# Varying a minibinder against FabZ

The target is 3-hydroxyacyl-[acyl-carrier-protein] dehydratase FabZ from Rhodanobacteraceae.

Target sequence: MTDTASFVRPLRFDANHPSFAGHFPGRPIVAGVLMLEQAAEALRTWRGLGVRQVIDAKFLAPLLPDEDARVELDALGGRRYRFVVRRDDDVLVKGTLEASE

Starting binder: GVTIRVFREDGSIVVEIDDEDDNTGDELEIILIRDPNGNIFVDVAPEKLALLEHFAPDIHFALGAPPEPEALKPVFDVLERVLQ

The predicted pose of the binder on its target:
Amino acid sequence: MTDTASFVRPLRFDANHPSFAGHFPGRPIVAGVLMLEQAAEALRTWRGLGVRQVIDAKFLAPLLPDEDARVELDALGGRRYRFVVRRDDDVLVKGTLEASE
Amino acid sequence: GVTIRVFREDGSIVVEIDDEDDNTGDELEIILIRDPNGNIFVDVAPEKLALLEHFAPDIHFALGAPPEPEALKPVFDVLERVLQ
């Protein structure tokens, strides 16, 4: 079996997003903590589940304002879900969520 | 690489950051905590401060000094929404 369950949700932060105001002149990036929020929201949308913890998250590359990206979730079994934030073929963030329920 | 773990413990939100490239054992490089009263604690070696840059790039660091606790408030506000 190549895939047991998966979910994909697009994400994008407009350059006008409040998190960018005045913090990094000339080179704003989307904070990695916001990527974790997007992964948690994707799990809530897909399965109606909250996140009890982020088990391991790796921040590999930044997402810039106005870039189109997506969060990809895969069920690992039990309460664990793999998430990957990807821009085209590039992995920006990856990790594992433990659902509350 | 850098691995980040986020969880609640006794009403506190805890962030643990481990630098896999430097860590051959079980040592944590950075610990960030917000307790139930809103107090923020930072335990970070000065040479590892750059590891926070991608996680929370809006934090302004003085060279060789940990961030002021108030600079981490927006980060923990987001994490409150994550851990639901």

All structures and outcomes described here are model predictions rather than experimental measurements.

## Variant 1: F61L

Is F61L, in the binder's first helix, predicted to help or harm binding?

Result: Neither, really. In this pose, neither phenylalanine nor leucine keeps a lasting contact with the target. The starting design remains the best so far.

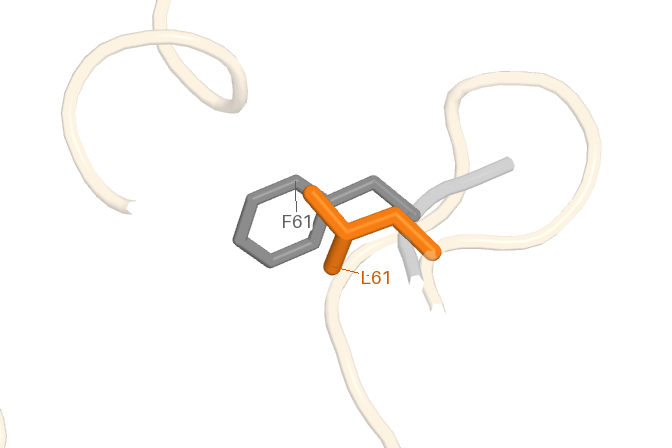
F61L, with the old side chain gray and the new one orange; target residues, blue in close-ups, are too distant to appear here. The close-ups each come from a single predicted structure, whose polar contacts are dashed; the text follows the consensus of the predictions, so the two can differ.

## Variant 2: V75I

Is predicted binding tighter or looser after V75I, in the binder's second helix?

Result: Much the same. Both branched, nonpolar side chains rest against target V33, and the extra carbon finds no new partner. Valine stays.

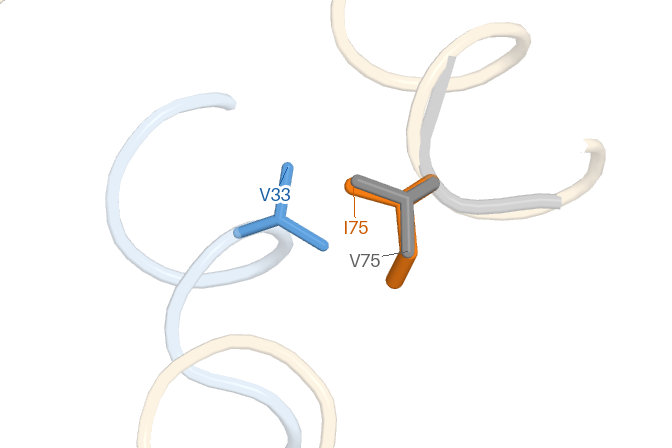
V75I beside target V33.

## Variant 3: L83Y

Is weaker binding predicted with L83Y, in the binder's tail?

Result: Yes, far weaker binding is predicted. Leucine only grazes target V51, R52 and Q53, whereas tyrosine presses against V51 and R52 and hydrogen-bonds to the R52 backbone. Binder V82 trades target L36 for A40 and V51, binder Q84 loses its backbone bond to target V51, and binder R5 leaves target I55. The bulky ring may disturb more than it adds, and it is dropped.

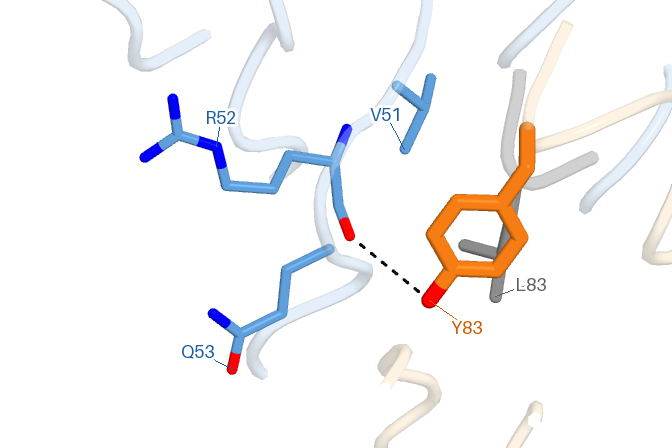
L83Y with target V51, R52 and Q53.

## Variant 4: T3H

Is T3H, on the binder's first strand, harmful or helpful to the modelled complex?

Result: Roughly neutral. Threonine lies against target D56, while histidine hydrogen-bonds to it and leans on target K58. The exchange appears even, and threonine stays.

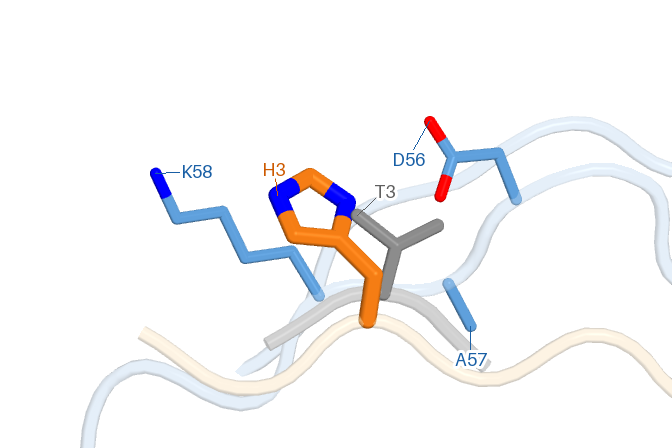
T3H with target D56, A57 and K58.

## Variant 5: P57D

Is the binder predicted to become less sticky with P57D, in its first helix?

Result: No, it is predicted to be stickier. Proline sits against target I29 and A31, but aspartate has no regular partner, and the pose changes. Binder H54 and F55 give up their backbone hydrogen bonds in the target's G32–V33 segment. Binder F61 and A62 now bond to G32, and binder H60 meets target I29.

Proline restricts the backbone, so removing it may let the helix settle more favorably. This becomes the best design so far.

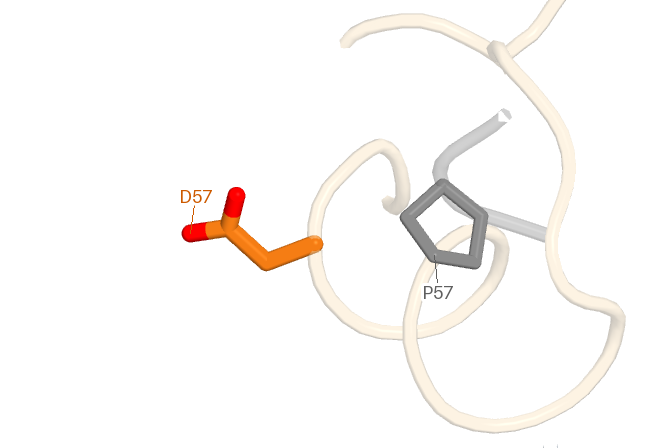
P57D, with the old binder overlaid on the new pose and no target residue near enough to draw.

## Variant 6: R5I

Does R5I, on the binder's first strand, help or harm predicted binding?

Result: It harms it greatly. Arginine lies along target I55, but with isoleucine the binder cannot be placed reliably. A short, branched side chain may be a poor substitute for a long, flexible one with a charged tip. Arginine stays.

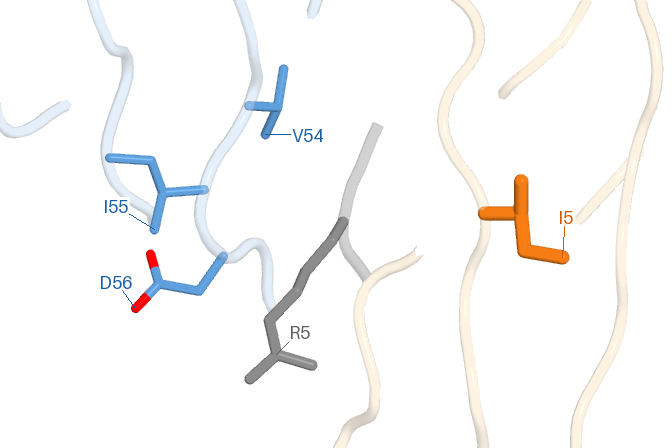
R5I overlaid on the earlier design's pose, with target V54, I55 and D56.

## Variant 7: F61L

With P57D in place, is predicted binding tighter or looser after F61L?

Result: Tighter. Both residues form a backbone hydrogen bond with target G32, but phenylalanine touches target I29, whereas leucine nestles against target F59, L60, A61 and P62. The smaller side chain seems to fit this nonpolar patch better.

The same edit is neutral in variant 1, presumably because position 61 only engages the target in the shifted pose. P57D+F61L is now the best design so far.

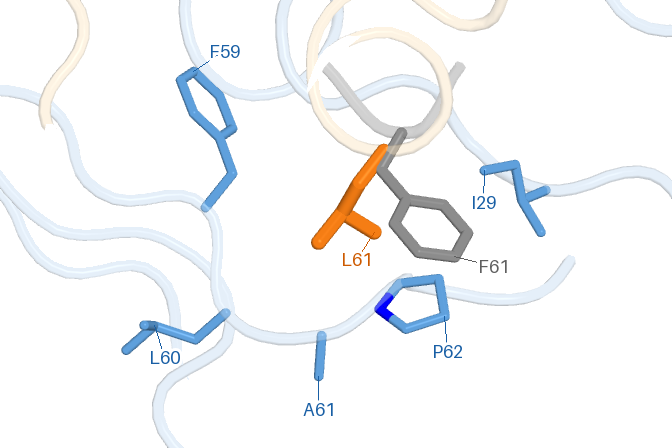
F61L with target I29, F59, L60, A61 and P62.

## Variant 8: S12N

With S12N on its second strand, is the binder predicted to bind less well than the best design so far?

Result: No, comparable binding is predicted. Neither small polar residue consistently reaches the target, and serine is retained.

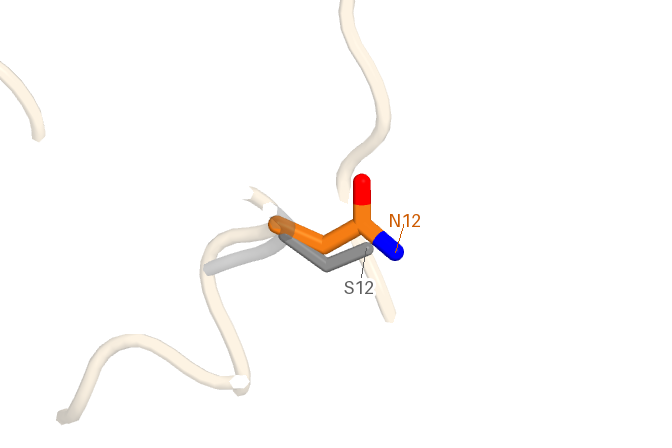
S12N, with no target residue within drawing distance.

## Variant 9: E20V

Is E20V, also on the second strand, harmful or helpful to the computed complex?

Result: Helpful. Glutamate pairs with target K58 in the starting design, but by this stage it has no steady partner, and neither does valine. Elsewhere, binder V2 gains packing and a backbone bond with target F59, binder V75 regains target V33, and binder R5 loses a hydrogen bond to target Q53.

The benefit looks indirect: valine suits strands and may steady the binder's sheet. P57D+F61L+E20V is carried forward.

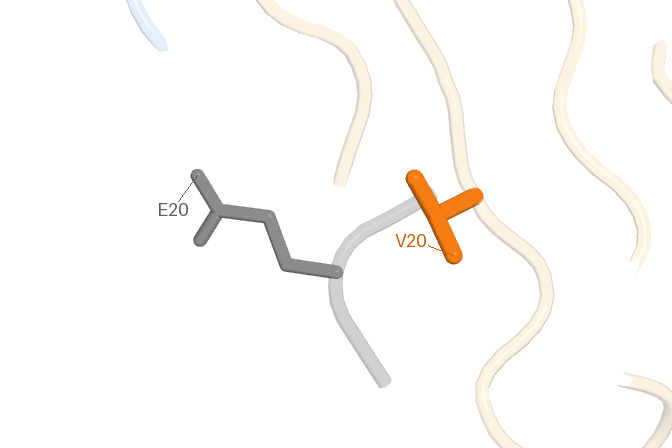
E20V, with the old binder overlaid on the new pose and no target residue close enough to show.

## Variant 10: A62E

Is the binder expected to become less sticky with A62E, in the first helix?

Result: Yes, far less sticky in the prediction. Alanine tucks against target F59 while its backbone bonds to target G32 and V33. Glutamate merely brushes target F24. Binder L61 also loses its bond to G32, and binder V2 leaves F59.

New contacts, including a bond from binder I59 to G32, do not compensate. Such a close, nonpolar site probably cannot house a longer, charged side chain. Alanine stays.

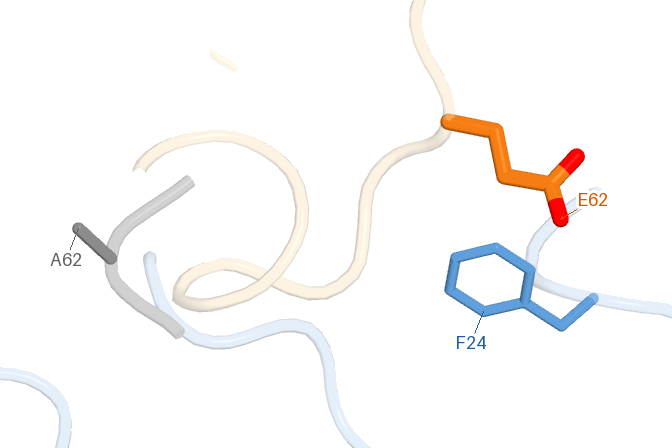
A62E with target F24, the old binder overlaid on the new pose.

## Variant 11: L83Y

On the best design so far, is L83Y predicted to help or harm binding?

Result: It harms it. Leucine now rests on target Q53. Tyrosine again lies against target V51 and R52 and bonds to the R52 backbone, while binder V82 adds target A40 and V51. These contacts alone do not explain the loss, but tyrosine fares worse in both backgrounds, and leucine is kept.

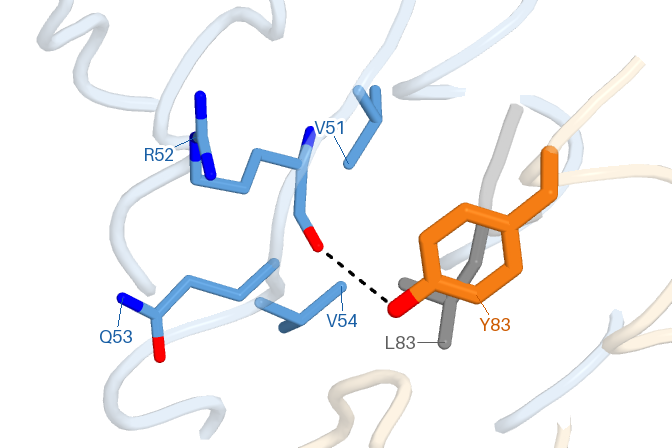
L83Y with target V51, R52, Q53 and V54.

## Variant 12: G1S

Is modelled binding tighter or looser after G1S, at the binder's amino terminus?

Result: Neither, really. Glycine skims target K58 and F59, and serine makes fuller contact with K58. A contact at a chain end may count for little. Glycine remains.

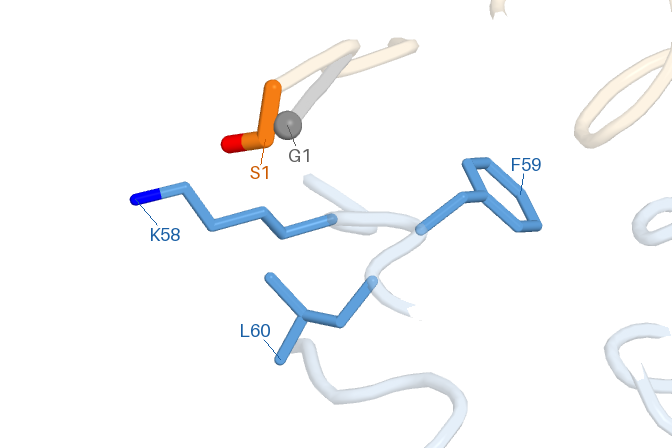
G1S with target K58, F59 and L60.

## Variant 13: R5I

Is weaker binding expected when R5I is added to P57D+F61L+E20V?

Result: Yes, much weaker binding is expected. Here arginine both lies against target I55 and hydrogen-bonds to its backbone, a bond that isoleucine's side chain cannot make. Again no dependable pose emerges, suggesting that arginine's reach or polarity matters in both backgrounds. The edit is discarded.

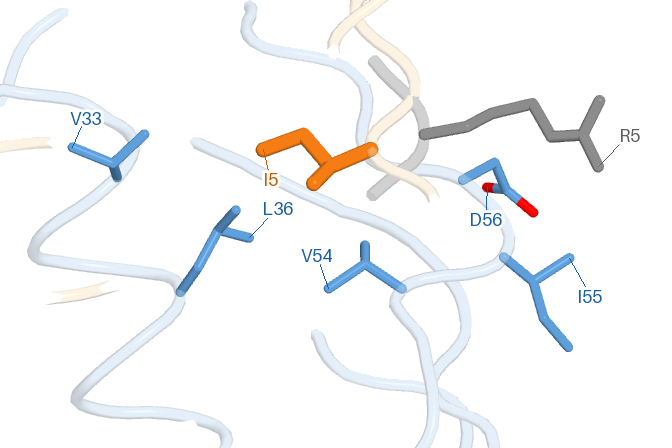
R5I overlaid on the earlier design's pose, with target V33, L36, V54, I55 and D56.

## Variant 14: L63R

Is L63R, in the binder's first helix, harmful or helpful to the predicted complex?

Result: Very harmful. Leucine only lightly touches target A31 and V33, and arginine finds no lasting partner. Yet the binder moves: its F55 resumes backbone bonds with target G32 and V33, while its V2 and H60 lose target F59 and I29, respectively. Leucine may help hold the helix in position, and it stays.

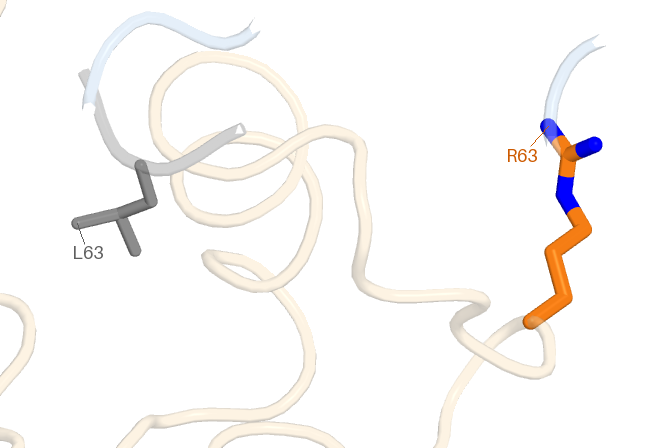
L63R, with the old binder overlaid on the new pose and no target residue in drawing range.

## Variant 15: L79H

Does L79H, in the second helix, make the binder less sticky in the model?

Result: Yes, a large loss is predicted. Leucine covers target V33, whereas the histidine variant has no trustworthy placement. A polar ring is probably a poor partner for this greasy surface. Leucine is retained.

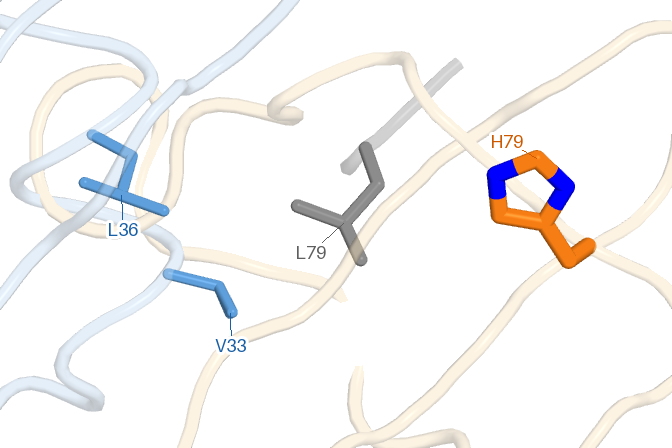
L79H overlaid on the earlier design's pose, with target V33 and L36.

## Variant 16: R81P

Is R81P, further along that helix, expected to help or harm binding?

Result: It is expected to harm it. Arginine forms a salt bridge with target E37, and proline offers no replacement contact. Binder V82 and L83 also lose target L36 and Q53, although binder T3 and R5 gain contacts with target D56 and Q53. Both the lost charge and proline's tendency to disrupt helices could contribute. Arginine stays.

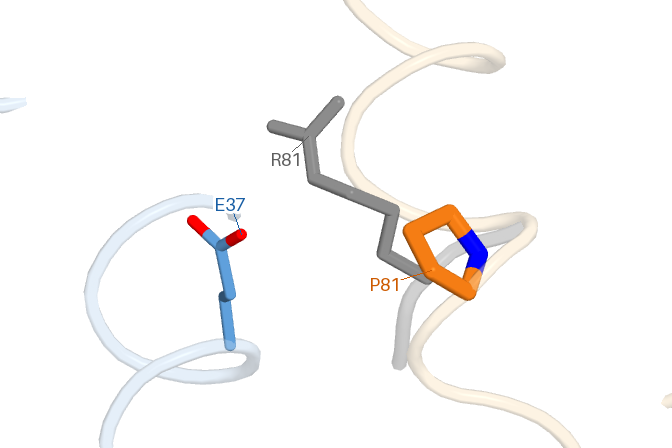
R81P with target E37.

## The design with E20V+P57D+F61L

The best design overall carries these three edits and is predicted to bind far better than the start, with a confidently modelled interface.

Final binder: GVTIRVFREDGSIVVEIDDVDDNTGDELEIILIRDPNGNIFVDVAPEKLALLEHFADDIHLALGAPPEPEALKPVFDVLERVLQ

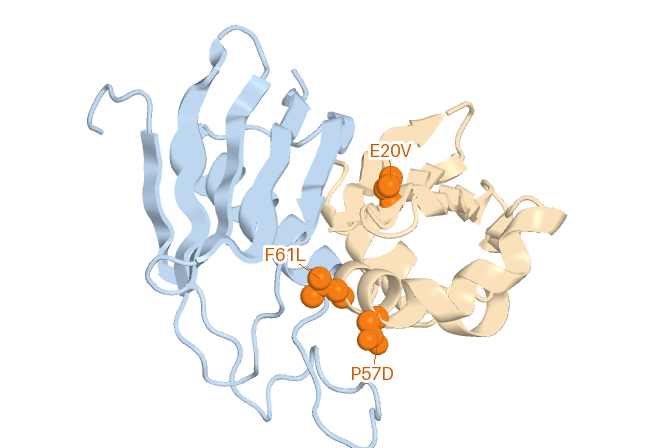
The whole final complex, with the target pale blue, the binder pale orange and the side chains changed by E20V+P57D+F61L as orange spheres.

## What does this target want from a binder?

The predictions favor backbone pairing supported by nonpolar packing. On the first strand, binder V2, I4 and V6 bond to the backbones of target F59, A57 and V54, while the long, polar R5 engages target I55. Valine is preferred to glutamate at binder position 20, apparently indirectly.

In the first helix, they favor aspartate over proline at 57, leucine at 61 and small alanine at 62. This arrangement brings the binder's backbone to target G32 and V33, and binder H60 to target F24 and I29. In the second helix, nonpolar V75, V78, L79 and V82 cover the target helix around V33 and L36, while positive R81 pairs with target E37.

The predictions argue against isoleucine at binder position 5, glutamate at 62, arginine at 63, histidine at 79, proline at 81 and tyrosine at 83, even where the new side chain adds contacts of its own.